Researcher: A glutamate sits on a helix beside an exposed strand in our target, the effector-associated constant component EACC1 from Streptomycetaceae, or possibly one domain of it.

The target sequence is: MELEVQVHGGGDRGSDLRSLHAWLGADPAVRRSAAVSFVEGSAEPGSMGGLLEAVQLVTENGWSAASFVMTVVTWRQTRSRPPRVTVRRGDVEVTLLEGTDTEVRQVLEMLAQQPGSVEDGE

The starting nanobody is: QVQLVESGGGLVQAGGSLKVSCAASGRTISDYNMAWFRQAPGKEREFVSGILFDTALVYADSVKGRFTISRDNTKNTVSLQMDSLKPEDTAVYYCAAIPRTEPIRLSPDNFDYWGQGTQVTVSS

Here is the predicted structure of the unmutated complex.
Amino acid sequence: MELEVQVHGGGDRGSDLRSLHAWLGADPAVRRSAAVSFVEGSAEPGSMGGLLEAVQLVTENGWSAASFVMTVVTWRQTRSRPPRVTVRRGDVEVTLLEGTDTEVRQVLEMLAQQPGSVEDGE
Amino acid sequence: QVQLVESGGGLVQAGGSLKVSCAASGRTISDYNMAWFRQAPGKEREFVSGILFDTALVYADSVKGRFTISRDNTKNTVSLQMDSLKPEDTAVYYCAAIPRTEPIRLSPDNFDYWGQGTQVTVSS
């Protein structure tokens, strides 16, 4: 499963994304079960690279949606200007507006559920 | 309990626009997580869009950027603005609801209350 996380309306987008990437990479459950990388925008010819646009996770067996969600929610709480978060899983995109941490957790857990749980259901 | 009635379906040419609406009665929609599903002939009912907890707008990737979900608490309605319509958008569109106190999943089995559906047909 592939997840892509974007941020908007917080502090500097690049700084927020670097911070989020570090938080995800530091969580043992996420680190053991997902590859976490940056997504850069299209680089212009002669550019050293594009601006950071997102953090991507490629999940493996043993993936914990709850650990991912806990990390994102907790990370947002540390921001002096918490950004809006968009999470995309190939077939579905969720844009988080404002809400309680509980509501945000429920939405993100719904989205981050690994396709293997659907496979087990049929 | 809550009753849901869809309206606004019809025939539209590819590239056109259409707005479907879901009117709720018996209960206020602010107590529910609301979603649109659709079912094309010979296919399973599939998730289209949802408004969850007033905290999230959710779209299926196939409609992202073309469809916009909105809620009007004063009129007790949920609407789906459908732009840049394609023939593959042809389906019966269903409004669905589940109480905000229940766990949420984007499958038809998760939703307790359904409208009768409104037909949307997109010709090429």

How do they meet?

Modeller: All structures and binding effects here are computational predictions, with no experimental measurements behind them. Numbering is sequential along each chain, without an antibody scheme. The binder's CDR2 runs along the strand, with L57, Y59 and framework D61 forming backbone hydrogen bonds to target T95, E93 and D91. CDR2 and CDR3 also cover the helix, where binder R100 forms a salt bridge with that glutamate, E103.

Researcher: Each step mutates the parent sequence, meaning the best binder so far. With Y59I and D109E, is binding tightened or loosened?

Modeller: Tightened, the prediction says, so both mutations enter the parent sequence. I59 keeps the backbone hydrogen bond to target E93, and CDR3 position 109 has no steady contact either way. Isoleucine favors strand geometry, which may help, but the contacts don't explain the gain.

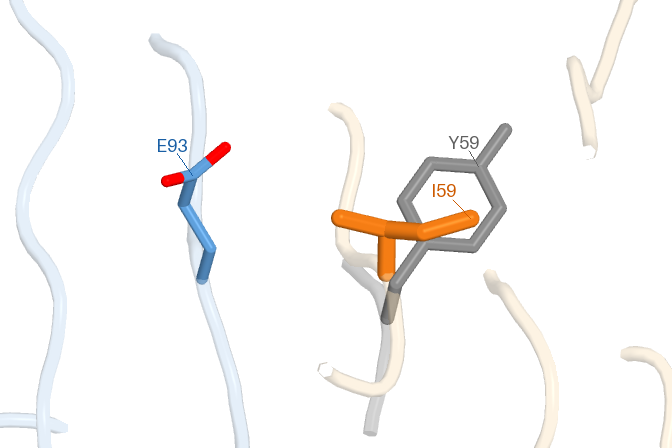
Y59I beside target E93, with the old side chain gray, the new one orange and target residues blue. Only one of the repeated predictions is pictured each time, with dashes for its possible hydrogen bonds; a bond that most other predictions lack is treated as absent in the text.

Researcher: Would A56T with L57G be preferred over the parent sequence?

Modeller: No, the parent is predicted to bind far better, and the variant has no reliable placement. Binder A56 rests against target V107, while L57 bonds to T95 and lies against L97. Threonine may crowd the first spot, and glycine removes a hydrophobic side chain and probably slackens the strand.

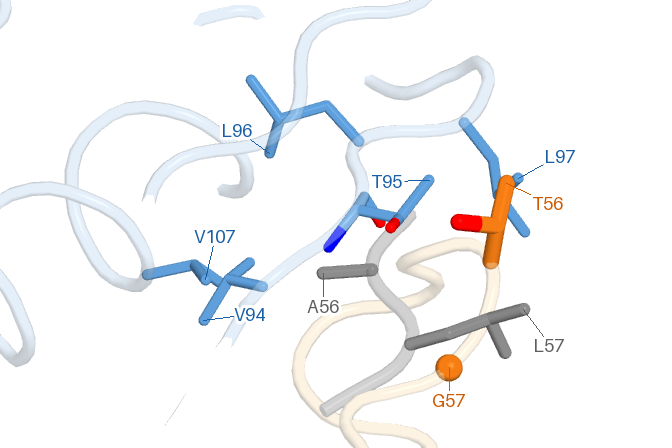
A56T and L57G laid onto the parent's pose, near target V94, T95, L97 and V107.

Researcher: Is the effect of A56G and I59V on affinity positive, negative or null?

Modeller: Negative, as computed. Without its methyl group, position 56 loses target V107 and only grazes V94 and T95. V59 keeps the bond to E93, and binder T55 trades target E98 for V104. The lost methyl is a plausible cause, though it isn't tested alone.

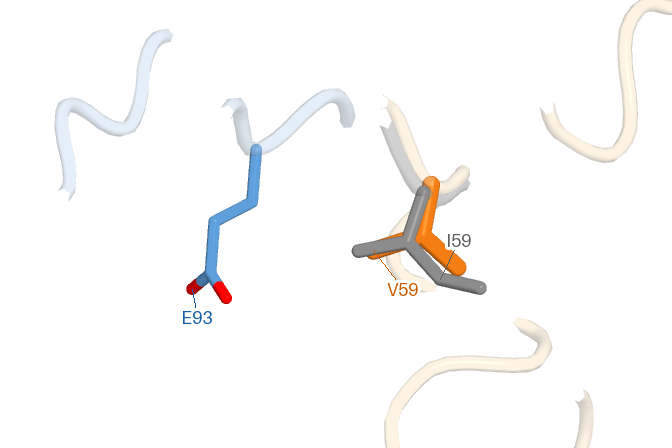
I59V beside target E93.

Researcher: Which way does binding move with T55W and I59H?

Modeller: Sharply downward in the prediction, with no trustworthy pose. Binder T55 makes a backbone bond to target L97 and nestles against E98, G99 and E103, where a large indole may not fit. Histidine could also disturb the pairing with E93.

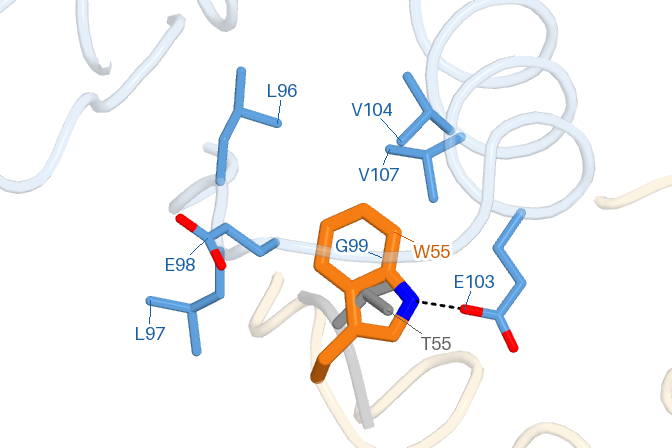
T55W among target L97, E98, G99, E103 and V104.

Researcher: Do T55S and I59Y tighten or loosen binding?

Modeller: They are predicted to loosen it greatly, leaving the docking uncertain. Tyrosine at 59 pairs with target E93 in the starting design, so suspicion falls on serine. It keeps threonine's hydroxyl but lacks the methyl that may help fill the space between the target's loop and helix.

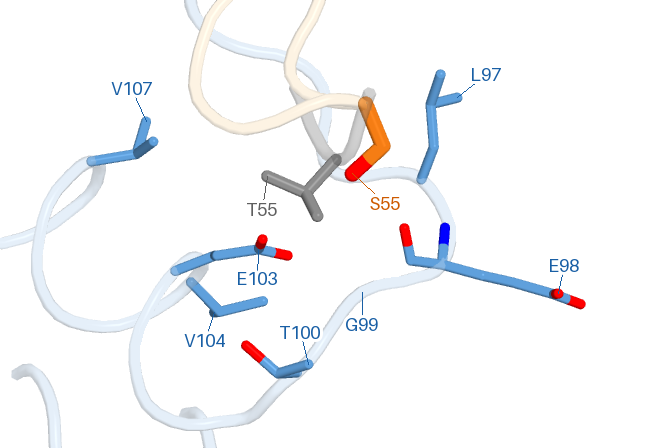
T55S laid onto the parent's pose, near target L97, E98, G99 and E103.

Researcher: Would L52I with F53W be preferred?

Modeller: Yes, it is predicted to bind better, and both are carried forward. I52 keeps target V107 but gives up M110, while W53 covers E103, Q106 and V107 as phenylalanine does. Binder T55 leaves G99, reaches V104 and hydrogen bonds to E103, and binder F47 meets target V92. The pair may seat the binder more snugly.

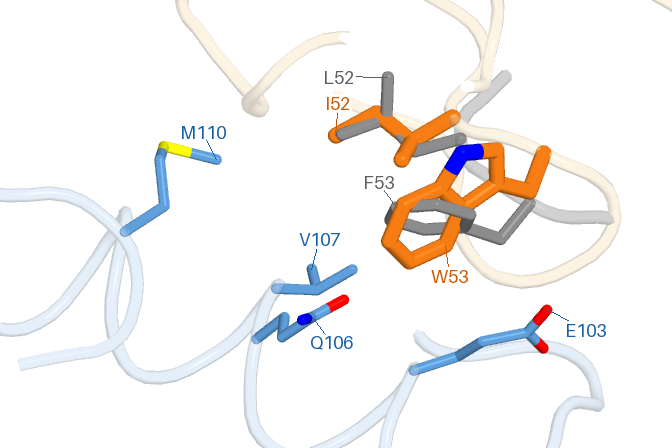
L52I and F53W against target E103, Q106, V107 and M110.

Researcher: What is the effect of W53N and R105V?

Modeller: Strongly negative for predicted affinity. N53 holds none of tryptophan's helix contacts, and binder I104 loses target V107. Binder position 105 has no steady contact before or after, so losing the broad aromatic surface is the likelier cause.

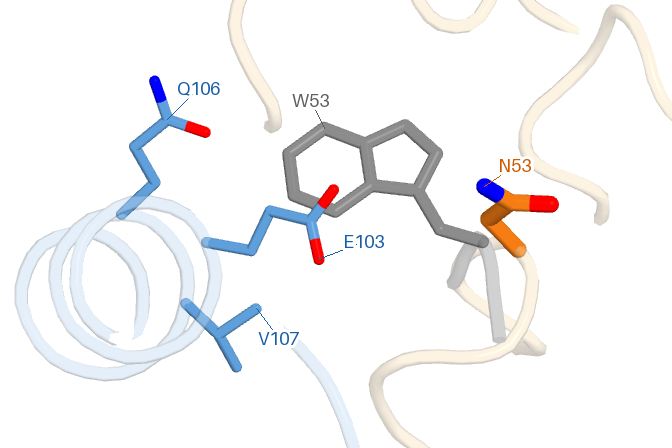
W53N near target E103, Q106 and V107.

Researcher: Which way does binding go with T55S and I59Y on this newer parent sequence?

Modeller: Far downward, as modelled, and again the placement is unreliable. Here binder T55 hydrogen bonds to target L97, E98 and E103 and touches V104. Serine could in principle make those bonds, which suggests threonine's shape matters too, although position 59 also changes.

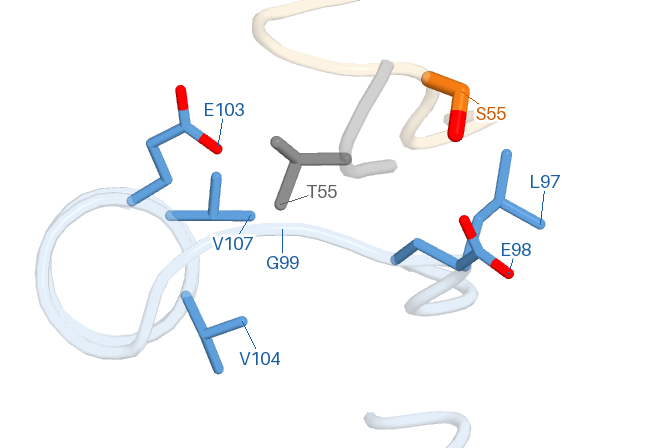
T55S laid onto the parent's pose, near target L97, E98, E103 and V104.

Researcher: With W53F and I104L, is binding tighter or looser?

Modeller: Much looser, by the look of the prediction. F53 touches the same helix residues as tryptophan, and binder T55 regains target G99. But binder I104 spans target Q106, V107 and M110, whereas leucine keeps only M110. Moving the side chain's branch outward may spoil that fit.

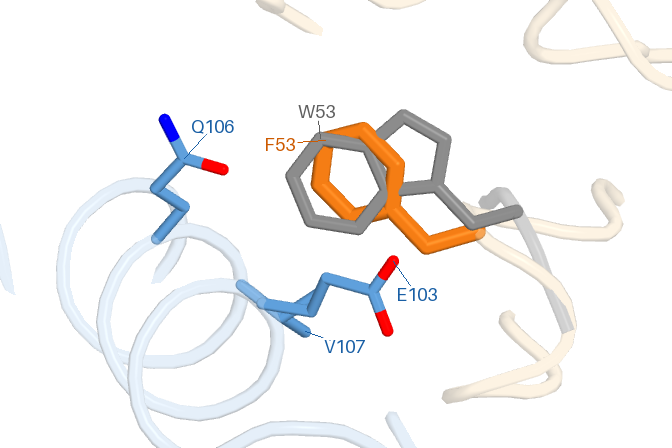
W53F against target E103, Q106 and V107.

Researcher: Would I104L with L106I be preferred?

Modeller: No, the parent is expected to bind far better. Binder L104 now merely brushes target M110, while I106 retains leucine's contacts with V92 and M110. That points toward position 104, where equal size and hydrophobicity seem insufficient.

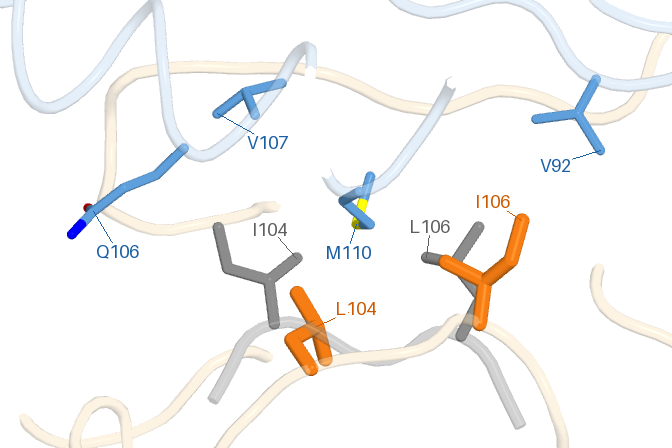
I104L and L106I near target V92, Q106, V107 and M110.

Researcher: Are I59M and R100V positive or negative for affinity?

Modeller: Heavily negative, by the computation. M59 keeps the bond to target E93. Binder R100 only just reaches E103 in this parent, and valine loses both that contact and the complementary charge. Binder I104 also leaves target Q106 and V107, and F47 leaves V92, so the damage may spread from either mutation.

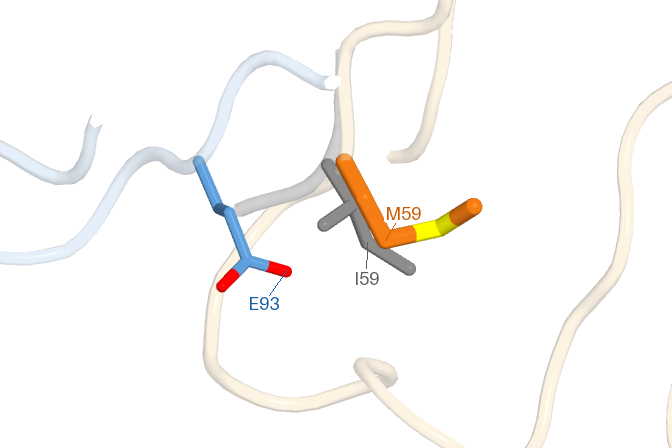
I59M beside target E93.

Researcher: In which direction do W53F and I59Y move binding?

Modeller: Steeply downward, the model suggests. Both restored residues keep their partners, the helix for 53 and target E93 for 59. Yet binder I104 and F47 lose the same contacts as in the previous step, while T55 gains target G99. The parent's residues may help position their neighbors.

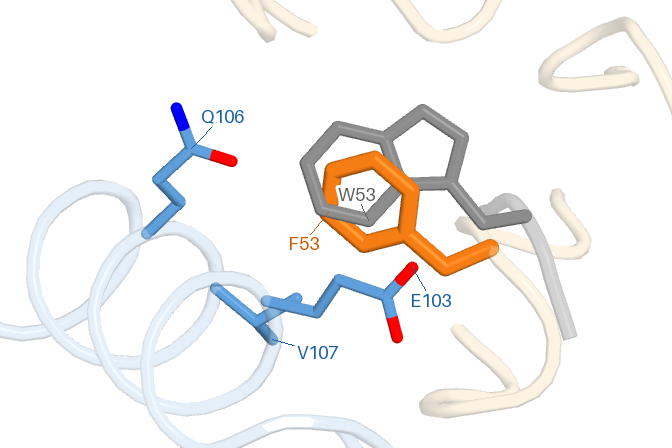
W53F beside target E103, Q106 and V107.

Researcher: Do D54H and A56F tighten or loosen it?

Modeller: Predicted binding is far looser, and no dependable pose emerges. Binder D54 only skims target L97 and E98, while A56 sits against V107. A phenyl ring probably overfills alanine's space, though histidine may contribute.

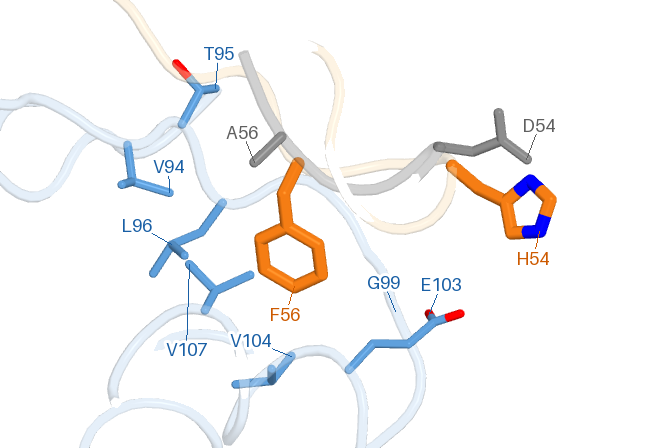
D54H and A56F near target V94, L96, E103, V104 and V107.

Researcher: Would L57T with I59Y be preferred?

Modeller: No, the prediction strongly favors the parent and cannot place the variant with confidence. Both positions normally pair with the target strand, at T95 and E93. Since other Y59 designs do dock, the shorter, polar threonine may be failing to replace leucine against target L97.

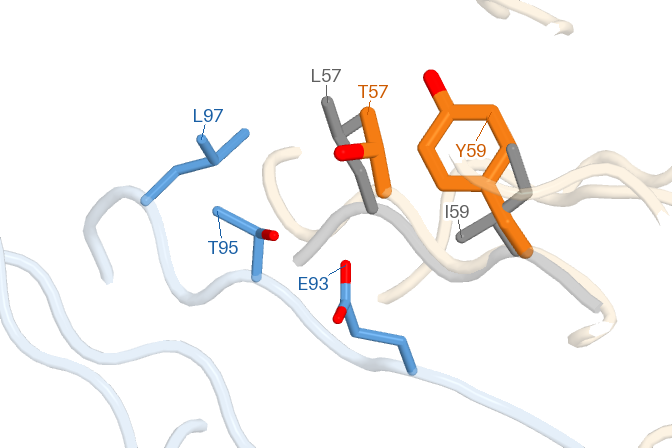
L57T and I59Y laid onto the parent's pose, near target E93, T95 and L97.

Researcher: What is the effect of I52M and I104L?

Modeller: Very negative for computed affinity. M52 adds target Q106 to V107, and binder V58 reaches M110. However, L104 exchanges its helix packing for a backbone hydrogen bond to target Q113, W53 loses V107, and F47 loses V92. The new contacts apparently don't compensate. Every I104L variant fares poorly, though each carries a second mutation.

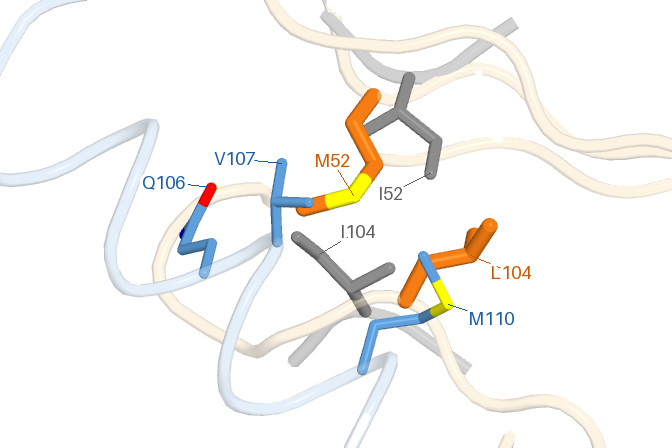
I52M and I104L near target Q106, V107 and M110.

Researcher: Which way does binding go with N33S and P99S?

Modeller: Upward in the prediction, so both are kept. Neither binder position, in CDR1 and CDR3 respectively, steadily touches the target before or after. Binder F47 and L106 even lose target V92, and W53 loses V107. The loops may settle differently, but the contacts don't account for the improvement.

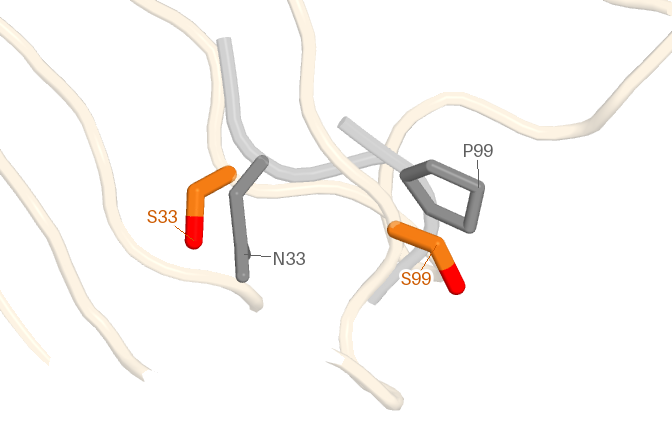
N33S and P99S, with no target residue close enough to be drawn.

Researcher: Which design is best overall?

Modeller: That one, carrying N33S, L52I, F53W, Y59I, P99S and D109E. It is predicted to bind far better than the start, with a confidently modelled interface.

Its sequence is: QVQLVESGGGLVQAGGSLKVSCAASGRTISDYSMAWFRQAPGKEREFVSGIIWDTALVIADSVKGRFTISRDNTKNTVSLQMDSLKPEDTAVYYCAAISRTEPIRLSPENFDYWGQGTQVTVSS

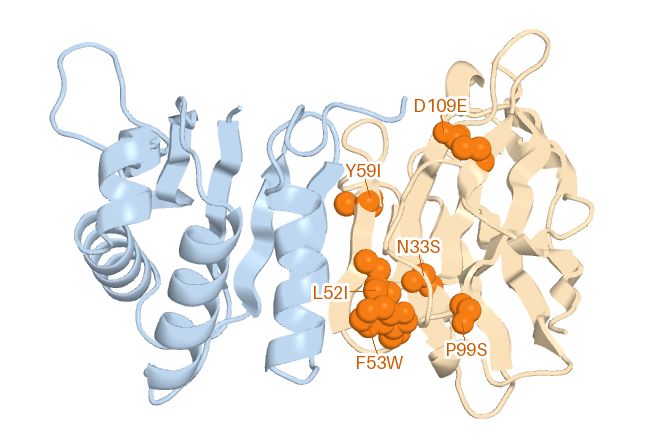
The whole final complex, with the target pale blue, the binder pale orange and side chains that differ from the start as orange spheres.

Researcher: What does this target want from a binder?

Modeller: The predictions favor backbone pairing along its exposed strand and flanking loops, with binder T55, L57, I59 and D61 bonded to target L97, T95, E93 and D91. The side chains matter too: threonine at 55, a small alanine at 56 against target V107, leucine at 57 against L97, and isoleucine at 59.

On the helix, they favor hydrophobic cover of a particular shape: binder I52 on target V107, W53 on E103 and Q106, I104 across Q106, V107 and M110, and L106 on M110. Positive binder residues complement the target's glutamates, with R100 meeting E103 and K64 meeting E93.

Because mutations come in pairs, individual preferences remain inferences. Still, the predictions argue against bulk at binder positions 55 and 56, trimming side chains at 53 or 55 through 57, removing the charge at 100, and treating leucine as a substitute for isoleucine at 104.